# A nanobody against a coral hydroxyacyl-thioester dehydratase

The starting design is a 113-residue nanobody that lies across the β-strands of hydroxyacyl-thioester dehydratase type 2, mitochondrial-like isoform X1, from Scleractinia. All structures and binding effects described here are computed, not measured.

Target: MASRTCAALSCPVWSTSPSITPLHMLFLRAWDLIALDGFMMAACFERILASRRSNFLLAARYFASNPSALFKVGNEVEVRRVVSMKDVQAFAHMSGDTNPIHYDDKFARKTRVGQIIVHGVILNGIISAIHGAKLPGPGCMILSQSLKYPAPLFPGEEVLTHVQVTGLRHSIMICQVTCTAVQRGKVVLSGETKLLVPQNLDE

Starting design: QVQLQESGGGLVQPGGSLRLSCAASGTTFSIPYNGWYRQAPGKERELVASINSDGKITYAESVEGRFTISRDNVKNTLYLQMNSLKPEDTAMYYCRDNHKLSWGQGTQVTVSS

Backbone model:
């Protein structure tokens, strides 16, 4: 197996630039090895490892999607918002989750908590919005999550949501996520998200 | 209002060690252990280490293996043990309560021969 294209495999960051350059344009720059034509077969050489074409694709994908080029451990976002009773009602309609602990005062007073609580998954919706709009931003996909709901959130409370990058490897981002009920100083959501970082973040 | 006070900075030779402390005061501060950040001259403030409410610890890649974050919930104090210090670690070091978005005053760490 021939390793990568000659010195072109060491061509650094050129291949990762244009957002309008799909994988085909990266092929032309020799850093993206995905599904290369015969044209790129000639360019995919002078390489190291198990497969010359595979090594080009991995190297090009690494540079094009390398989180260290766009992100680093410790990047973070904080957002404050209020979750209203109208938000709770809208979620109940949208999801079909009409558990009376979320809307019926009489029912809720008989529970352990003693009052209406916000659906925990609304907080995950706030986290999803941060991922999709800010960190890592448009085009990301949540791959998995592990979440705890250590305390209830009450309608009308202000929530501080903190998202911090805790791990990066190739196109995978791991974030610590936390929601805090500001006035009570109580963590109402804590956990971790694993995401696929979008390619071509130029645009 | 909660105030965070860092201490333990100073001048140290390369390879040396320092231990930073962050103490909290005030009626609203509950958890001092969200993180340590640093800012070198001309650079943006960056994460050094954080510890979440579940005790999970995160380190910046540049300090992993050399620095250790810890907290003492009884004393309401966050610590940063810095070993094998390098000139690149020279910066103002801050603690932060990420739940309240509050910062300490900072303590200078200078690593030079």

Residues are numbered sequentially along each chain, not by an antibody scheme. The binder's CDR2 loop hydrogen-bonds to target Gln164 and Gln176, while CDR3 rests on target Leu160, His162 and Val187 and pairs with Glu76 and Glu78. The framework also takes part, with binder Glu46 forming a salt bridge to target Lys72.

## CDR2 and the end of CDR3

Asp54→Ile, in CDR2, greatly reduces predicted binding. The aspartate grazes target Lys148, whereas the variant cannot be placed reliably on the target. A hydrophobic side chain is probably a poor neighbour for the lysine's charge.

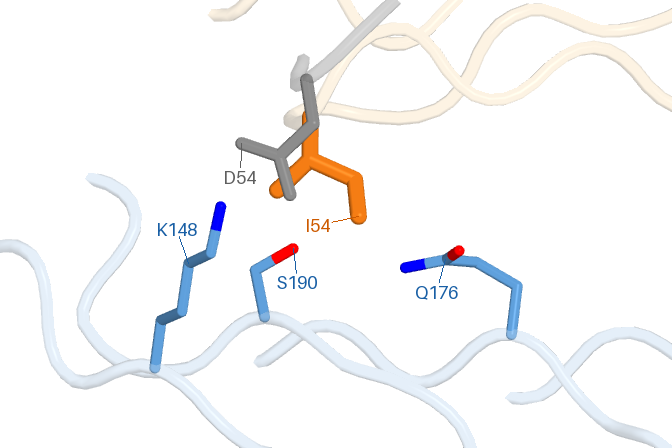
Asp54→Ile overlaid on the earlier pose, with the old side chain gray, the new one orange, and target Lys148, Gln176 and Ser190 blue. Here and below, any dashes link polar atoms that lie close in one sampled model; some don't hold up in repeat predictions, and the text doesn't count them.

Ser50→His, also in CDR2, is predicted to destabilize the complex severely. Serine hydrogen-bonds to target Gln164, and with histidine no dependable binding mode emerges. The ring may need more room than this site offers.

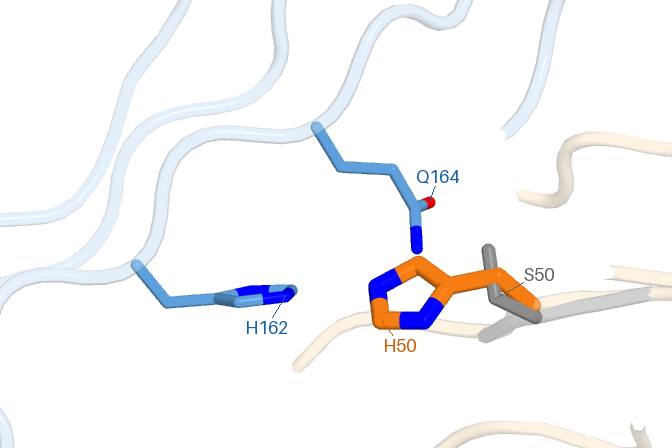
Ser50→His overlaid on the earlier pose, beside target His162 and Gln164.

In CDR3, Leu101→Asp is predicted to be harmful. Leucine lies against target Glu78 and Leu160. The variant's placement is uncertain, but a carboxylate would plausibly repel the glutamate and offer little to the target leucine.

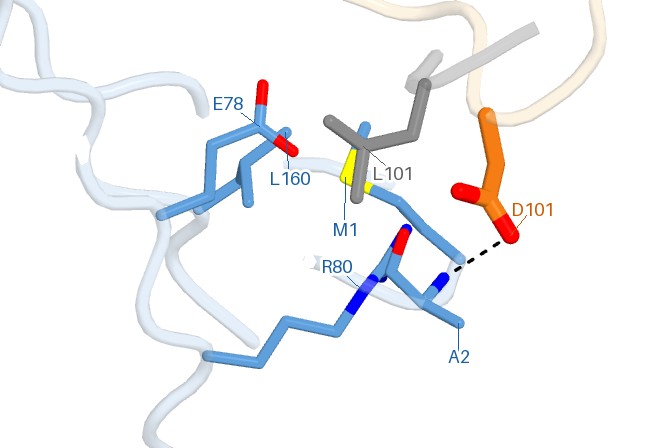
Leu101→Asp with target residues including Glu78, Arg80 and Leu160.

With Asn52→Thr in CDR2, the modelled interface deteriorates sharply. Asparagine rests on target Gln176 and hydrogen-bonds to it, while the variant has no well-defined position. Threonine is also polar, but its shorter, branched side chain may not reach the same partner.

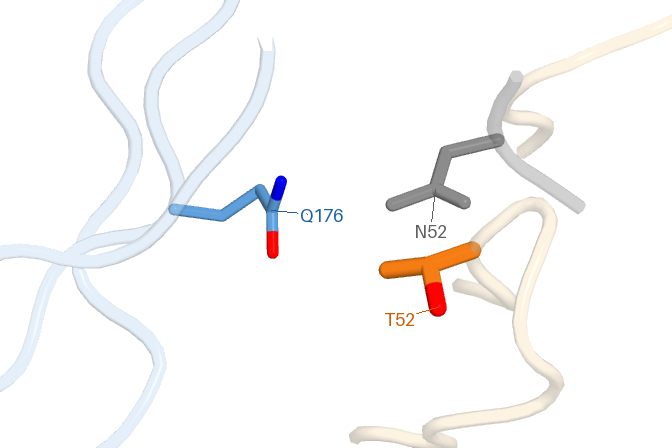
Asn52→Thr beside target Gln176.

The CDR2 variant Lys56→Tyr is predicted to bind much more weakly. Lysine forms a salt bridge with target Glu192, which a neutral ring cannot reproduce. That loss may explain why no convincing complex is found. The starting design remains the running best.

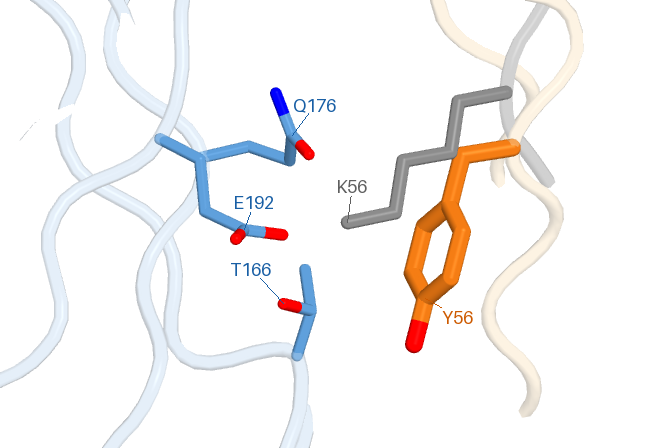
Lys56→Tyr among target Thr166, Gln176 and Glu192.

Lys100→Arg, in CDR3, greatly improves predicted binding and gives a new running best. Lysine brushes target Leu160, and arginine also reaches lightly to Gly185. Binder Arg96 gains a hydrogen bond to target His162 but loses its salt bridge to Glu78, and binder Tyr37 loses its packing against target Glu76. The longer side chain keeps the positive charge and may help settle the loop, though these modest changes hardly explain so large a gain.

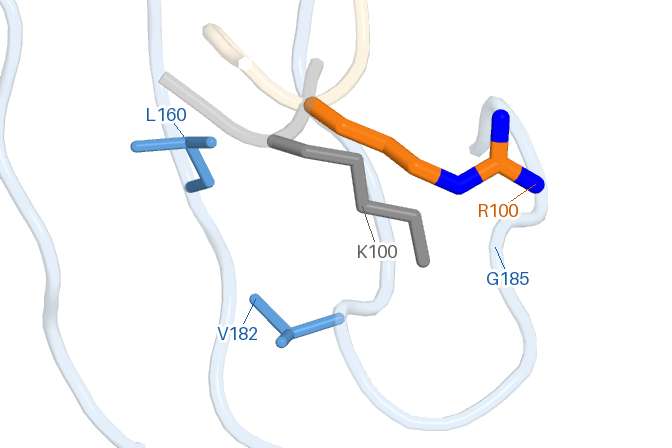
Lys100→Arg near target Leu160, Val182 and Gly185.

## Around target Gln164, Gln176 and Lys148

Ser50→Asn reduces predicted binding relative to the new running best. Serine's hydrogen bond to target Gln164 gives way to a glancing contact, and binder Tyr33, Tyr37 and Arg96 lose hydrogen bonds too. As with histidine, a larger side chain seems to disturb its surroundings.

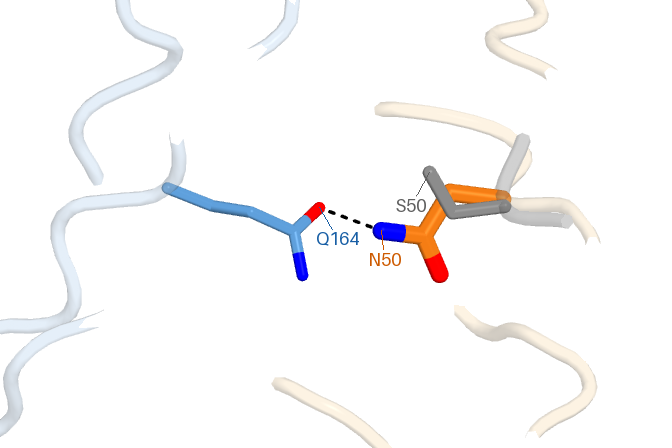
Ser50→Asn beside target Gln164.

Tyr33→Asn, in CDR1, is predicted to be very harmful. Tyrosine lies against target His162 and Gln176 and hydrogen-bonds to Gln164, whereas asparagine only skims His162 and Thr178. The small amide apparently cannot replace a broad ring with a polar tip.

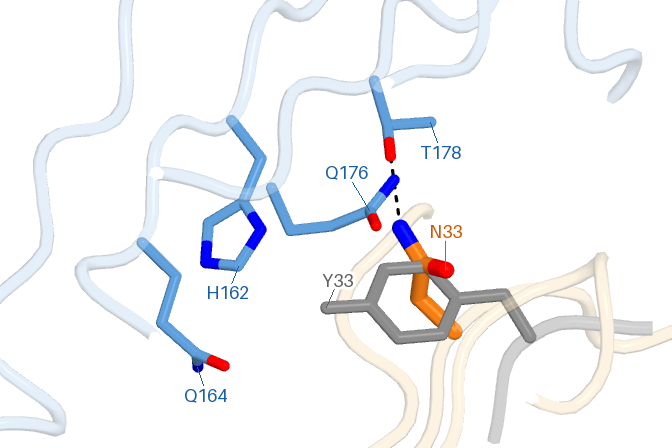
Tyr33→Asn facing target His162, Gln164, Gln176 and Thr178.

Asn52→His is predicted to destabilize the complex. Histidine still packs against target Gln176, but the hydrogen bond disappears and the binder shifts, drawing its Tyr33 off Gln176 and its Tyr37 and Leu47 off target Gln164. Together with the threonine variant, this suggests that the asparagine's geometry matters.

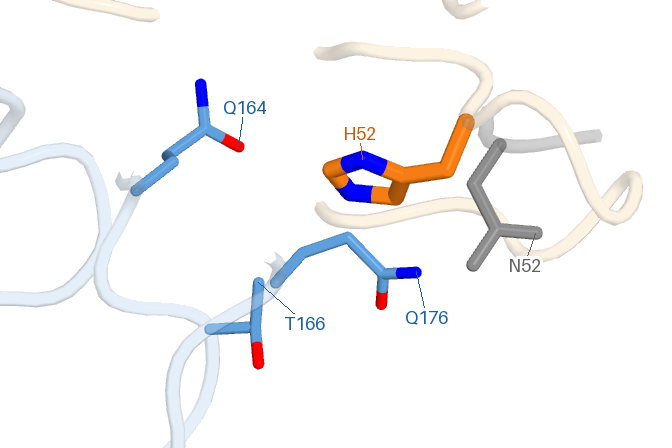
Asn52→His with target Gln164, Thr166 and Gln176.

The modelled interface deteriorates with Asp54→Asn. In the running best, the aspartate forms a salt bridge with target Lys148, which asparagine scarcely contacts. Since the two side chains have nearly the same shape, charge is the likely difference.

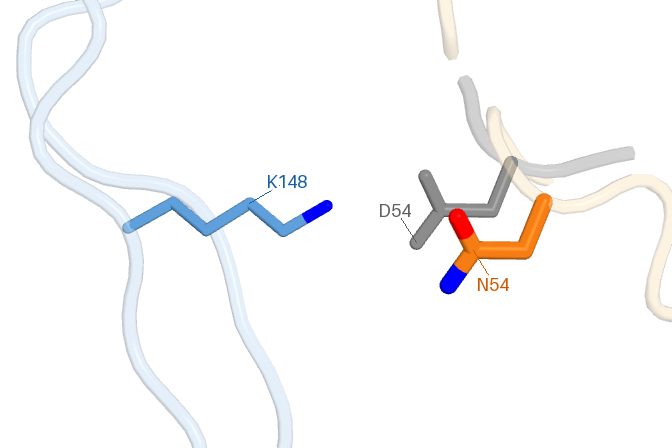
Asp54→Asn beside target Lys148.

## CDR3 and the neighbouring polar contacts

Arg96→Asn + Asn98→Asp, both in CDR3, greatly reduces predicted binding. Binder Arg96 pairs with target Glu76 and hydrogen-bonds to target His162, on which binder Asn98 rests. The variant has no reliable placement. A more negative loop probably suits this acidic patch poorly, but the two effects cannot be separated.

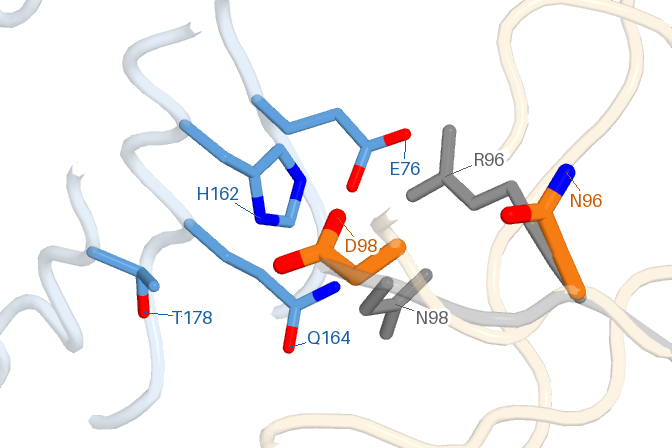
Arg96→Asn + Asn98→Asp overlaid on the earlier pose, with target Glu76, His162, Gln164 and Thr178.

His99→Ala, in the same loop, is predicted to be helpful and joins Arg100 in the running best. Histidine's packing against target Val187 is lost, but the backbone hydrogen bond to Thr180 survives. Binder Tyr33 gains contact with target Thr178, while binder Asn98 loosens from target His162. The backbone seems to do the useful work here, and a small side chain may let it sit more easily.

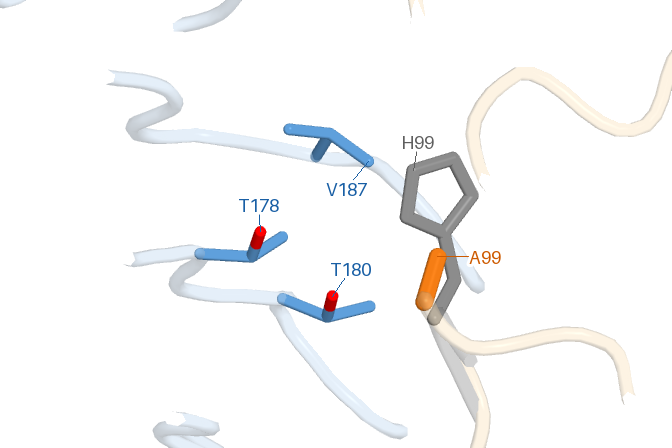
His99→Ala near target Thr178, Thr180 and Val187.

The variant Arg96→Leu is predicted to bind far more weakly. Leucine cannot form arginine's salt bridge to target Glu76, and the binder's position becomes uncertain. This single mutation supports the inference that the site needs a positive charge.

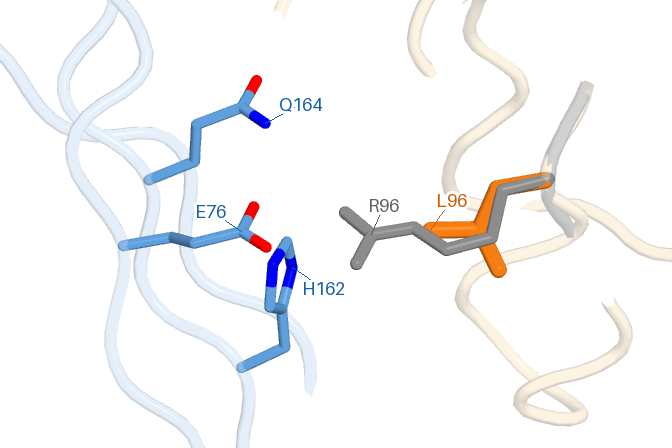
Arg96→Leu overlaid on the earlier pose, with target Glu76, His162 and Gln164.

Asp54→Asn + Asn98→Pro is predicted to destabilize the complex strongly, leaving no trustworthy binding mode. The first mutation removes the charge facing target Lys148 and is unfavourable alone. Binder Asn98 only grazes target His162 and Gln164, but proline could add a penalty by constraining the CDR3 backbone.

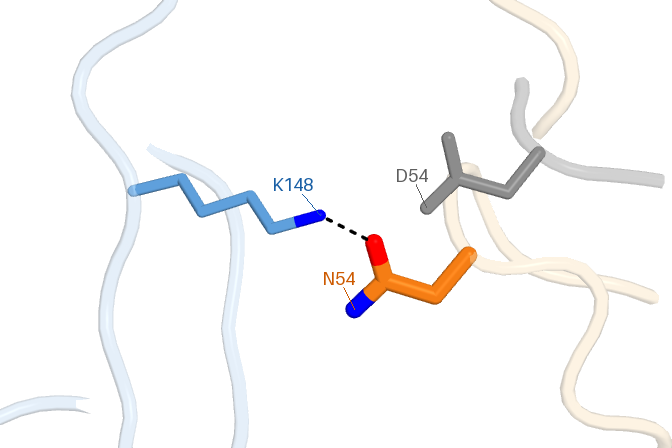
The Asp54→Asn mutation of this variant beside target Lys148.

With Leu101→His, predicted binding is greatly reduced. Leucine now nestles against target Glu78, Leu160 and His162. Histidine keeps the first two and adds a hydrogen bond to Glu78, but loses His162. The new bond apparently does not compensate for leucine's nonpolar fit.

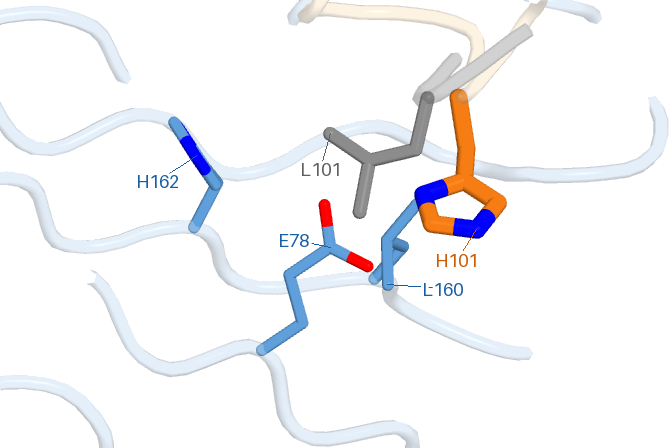
Leu101→His among target Glu78, Leu160 and His162.

Back in CDR2, Ser50→Asp is predicted to be very harmful. The hydroxyl that bonds to target Gln164 is removed, and the variant cannot be positioned with confidence. Aspartate, like histidine and asparagine, is larger than serine, and burying its charge may cost more still.

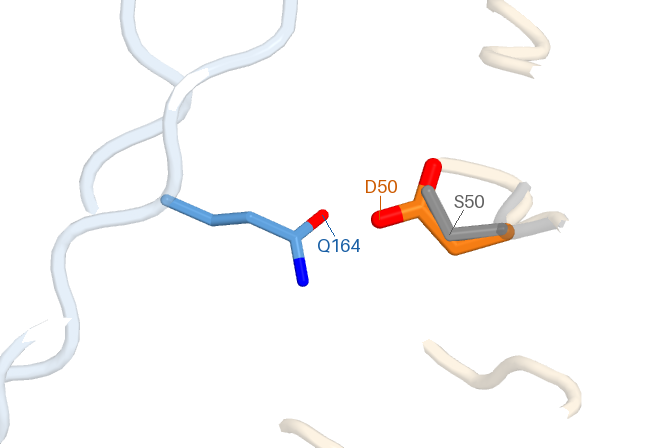
Ser50→Asp overlaid on the earlier pose, beside target Gln164.

With Ala99→His + Leu101→Asn, the modelled interface deteriorates severely. The restored histidine keeps the backbone bond to target Thr180 and leans on Thr180 and Val187. Asparagine hydrogen-bonds to target Glu78 but gives up leucine's packing. The binder shifts, and its Arg100 loses a hydrogen bond to the backbone of target Gly185. Earlier variants suggest that both mutations could contribute.

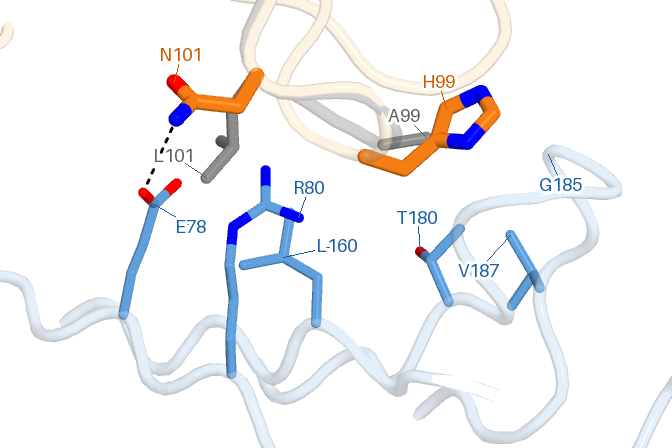
Ala99→His + Leu101→Asn, with the old binder overlaid on the new pose, near target Glu78, Leu160, Thr180 and Val187.

## The CDR1 loop

Pro32→Tyr + Asn34→Leu is predicted to stabilize the complex and becomes the running best. Proline only brushes target Val187, whereas tyrosine spreads over Pro150, Val187 and Ser190. Neither residue at binder position 34 makes steady contact with the target. Binder Tyr33 moves its packing from target Thr178 to Gln164, binder Asn98 and Ala99 settle against target His162 and Thr178 respectively, and binder Ser50 loses its hydrogen bond. The new aromatic surface is a plausible cause, but leucine may shape the loop, so neither mutation can be credited alone.

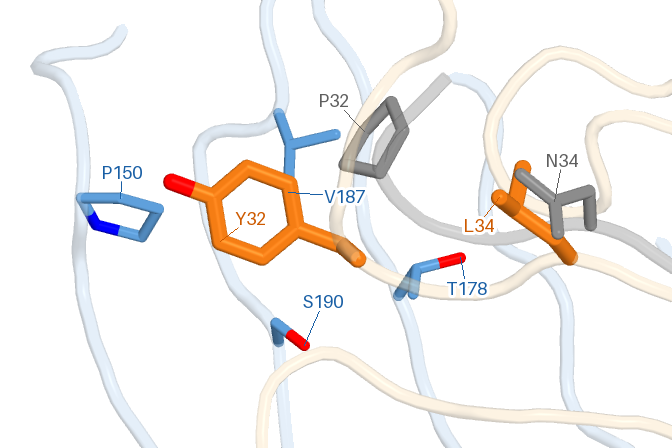
Pro32→Tyr + Asn34→Leu with target Pro150, Thr178, Val187 and Ser190.

## The interface as a whole

The best design overall carries Pro32→Tyr + Asn34→Leu + His99→Ala + Lys100→Arg. It is predicted to bind much more tightly than the starting design, through a confidently modelled interface.

Final design: QVQLQESGGGLVQPGGSLRLSCAASGTTFSIYYLGWYRQAPGKERELVASINSDGKITYAESVEGRFTISRDNVKNTLYLQMNSLKPEDTAMYYCRDNARLSWGQGTQVTVSS

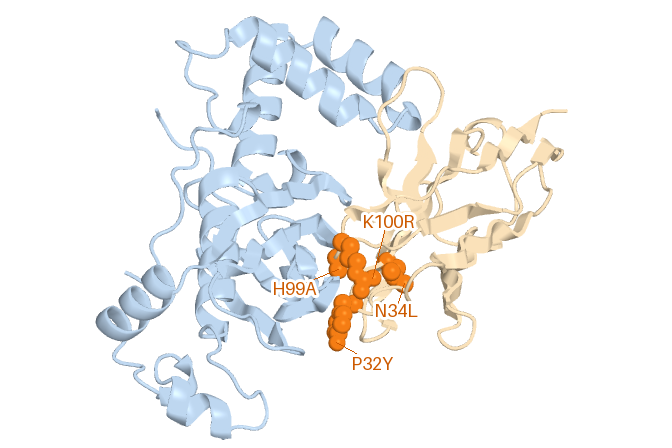
The final complex, with the target pale blue, the binder pale orange and the side chains that differ from the start as orange spheres.

The predictions favour a binder that matches the target's scattered charges: Asp54 for target Lys148, Lys56 for target Glu192 and Arg96 for target Glu76. They also prefer arginine to lysine at binder position 100, within reach of the backbone of target Gly185. The framework contacts remain untested.

Across the strands, they favour the binder's aromatic Tyr33, the amide of Asn52 and the nonpolar Leu101, along with Tyr32 and Leu34 as a pair. Small side chains fare best at binder positions 50 and 99. The changes to avoid are neutralizing the paired charges, enlarging Ser50, shrinking Tyr33, reshaping Asn52 and making position 101 polar, even when that offers a new hydrogen bond.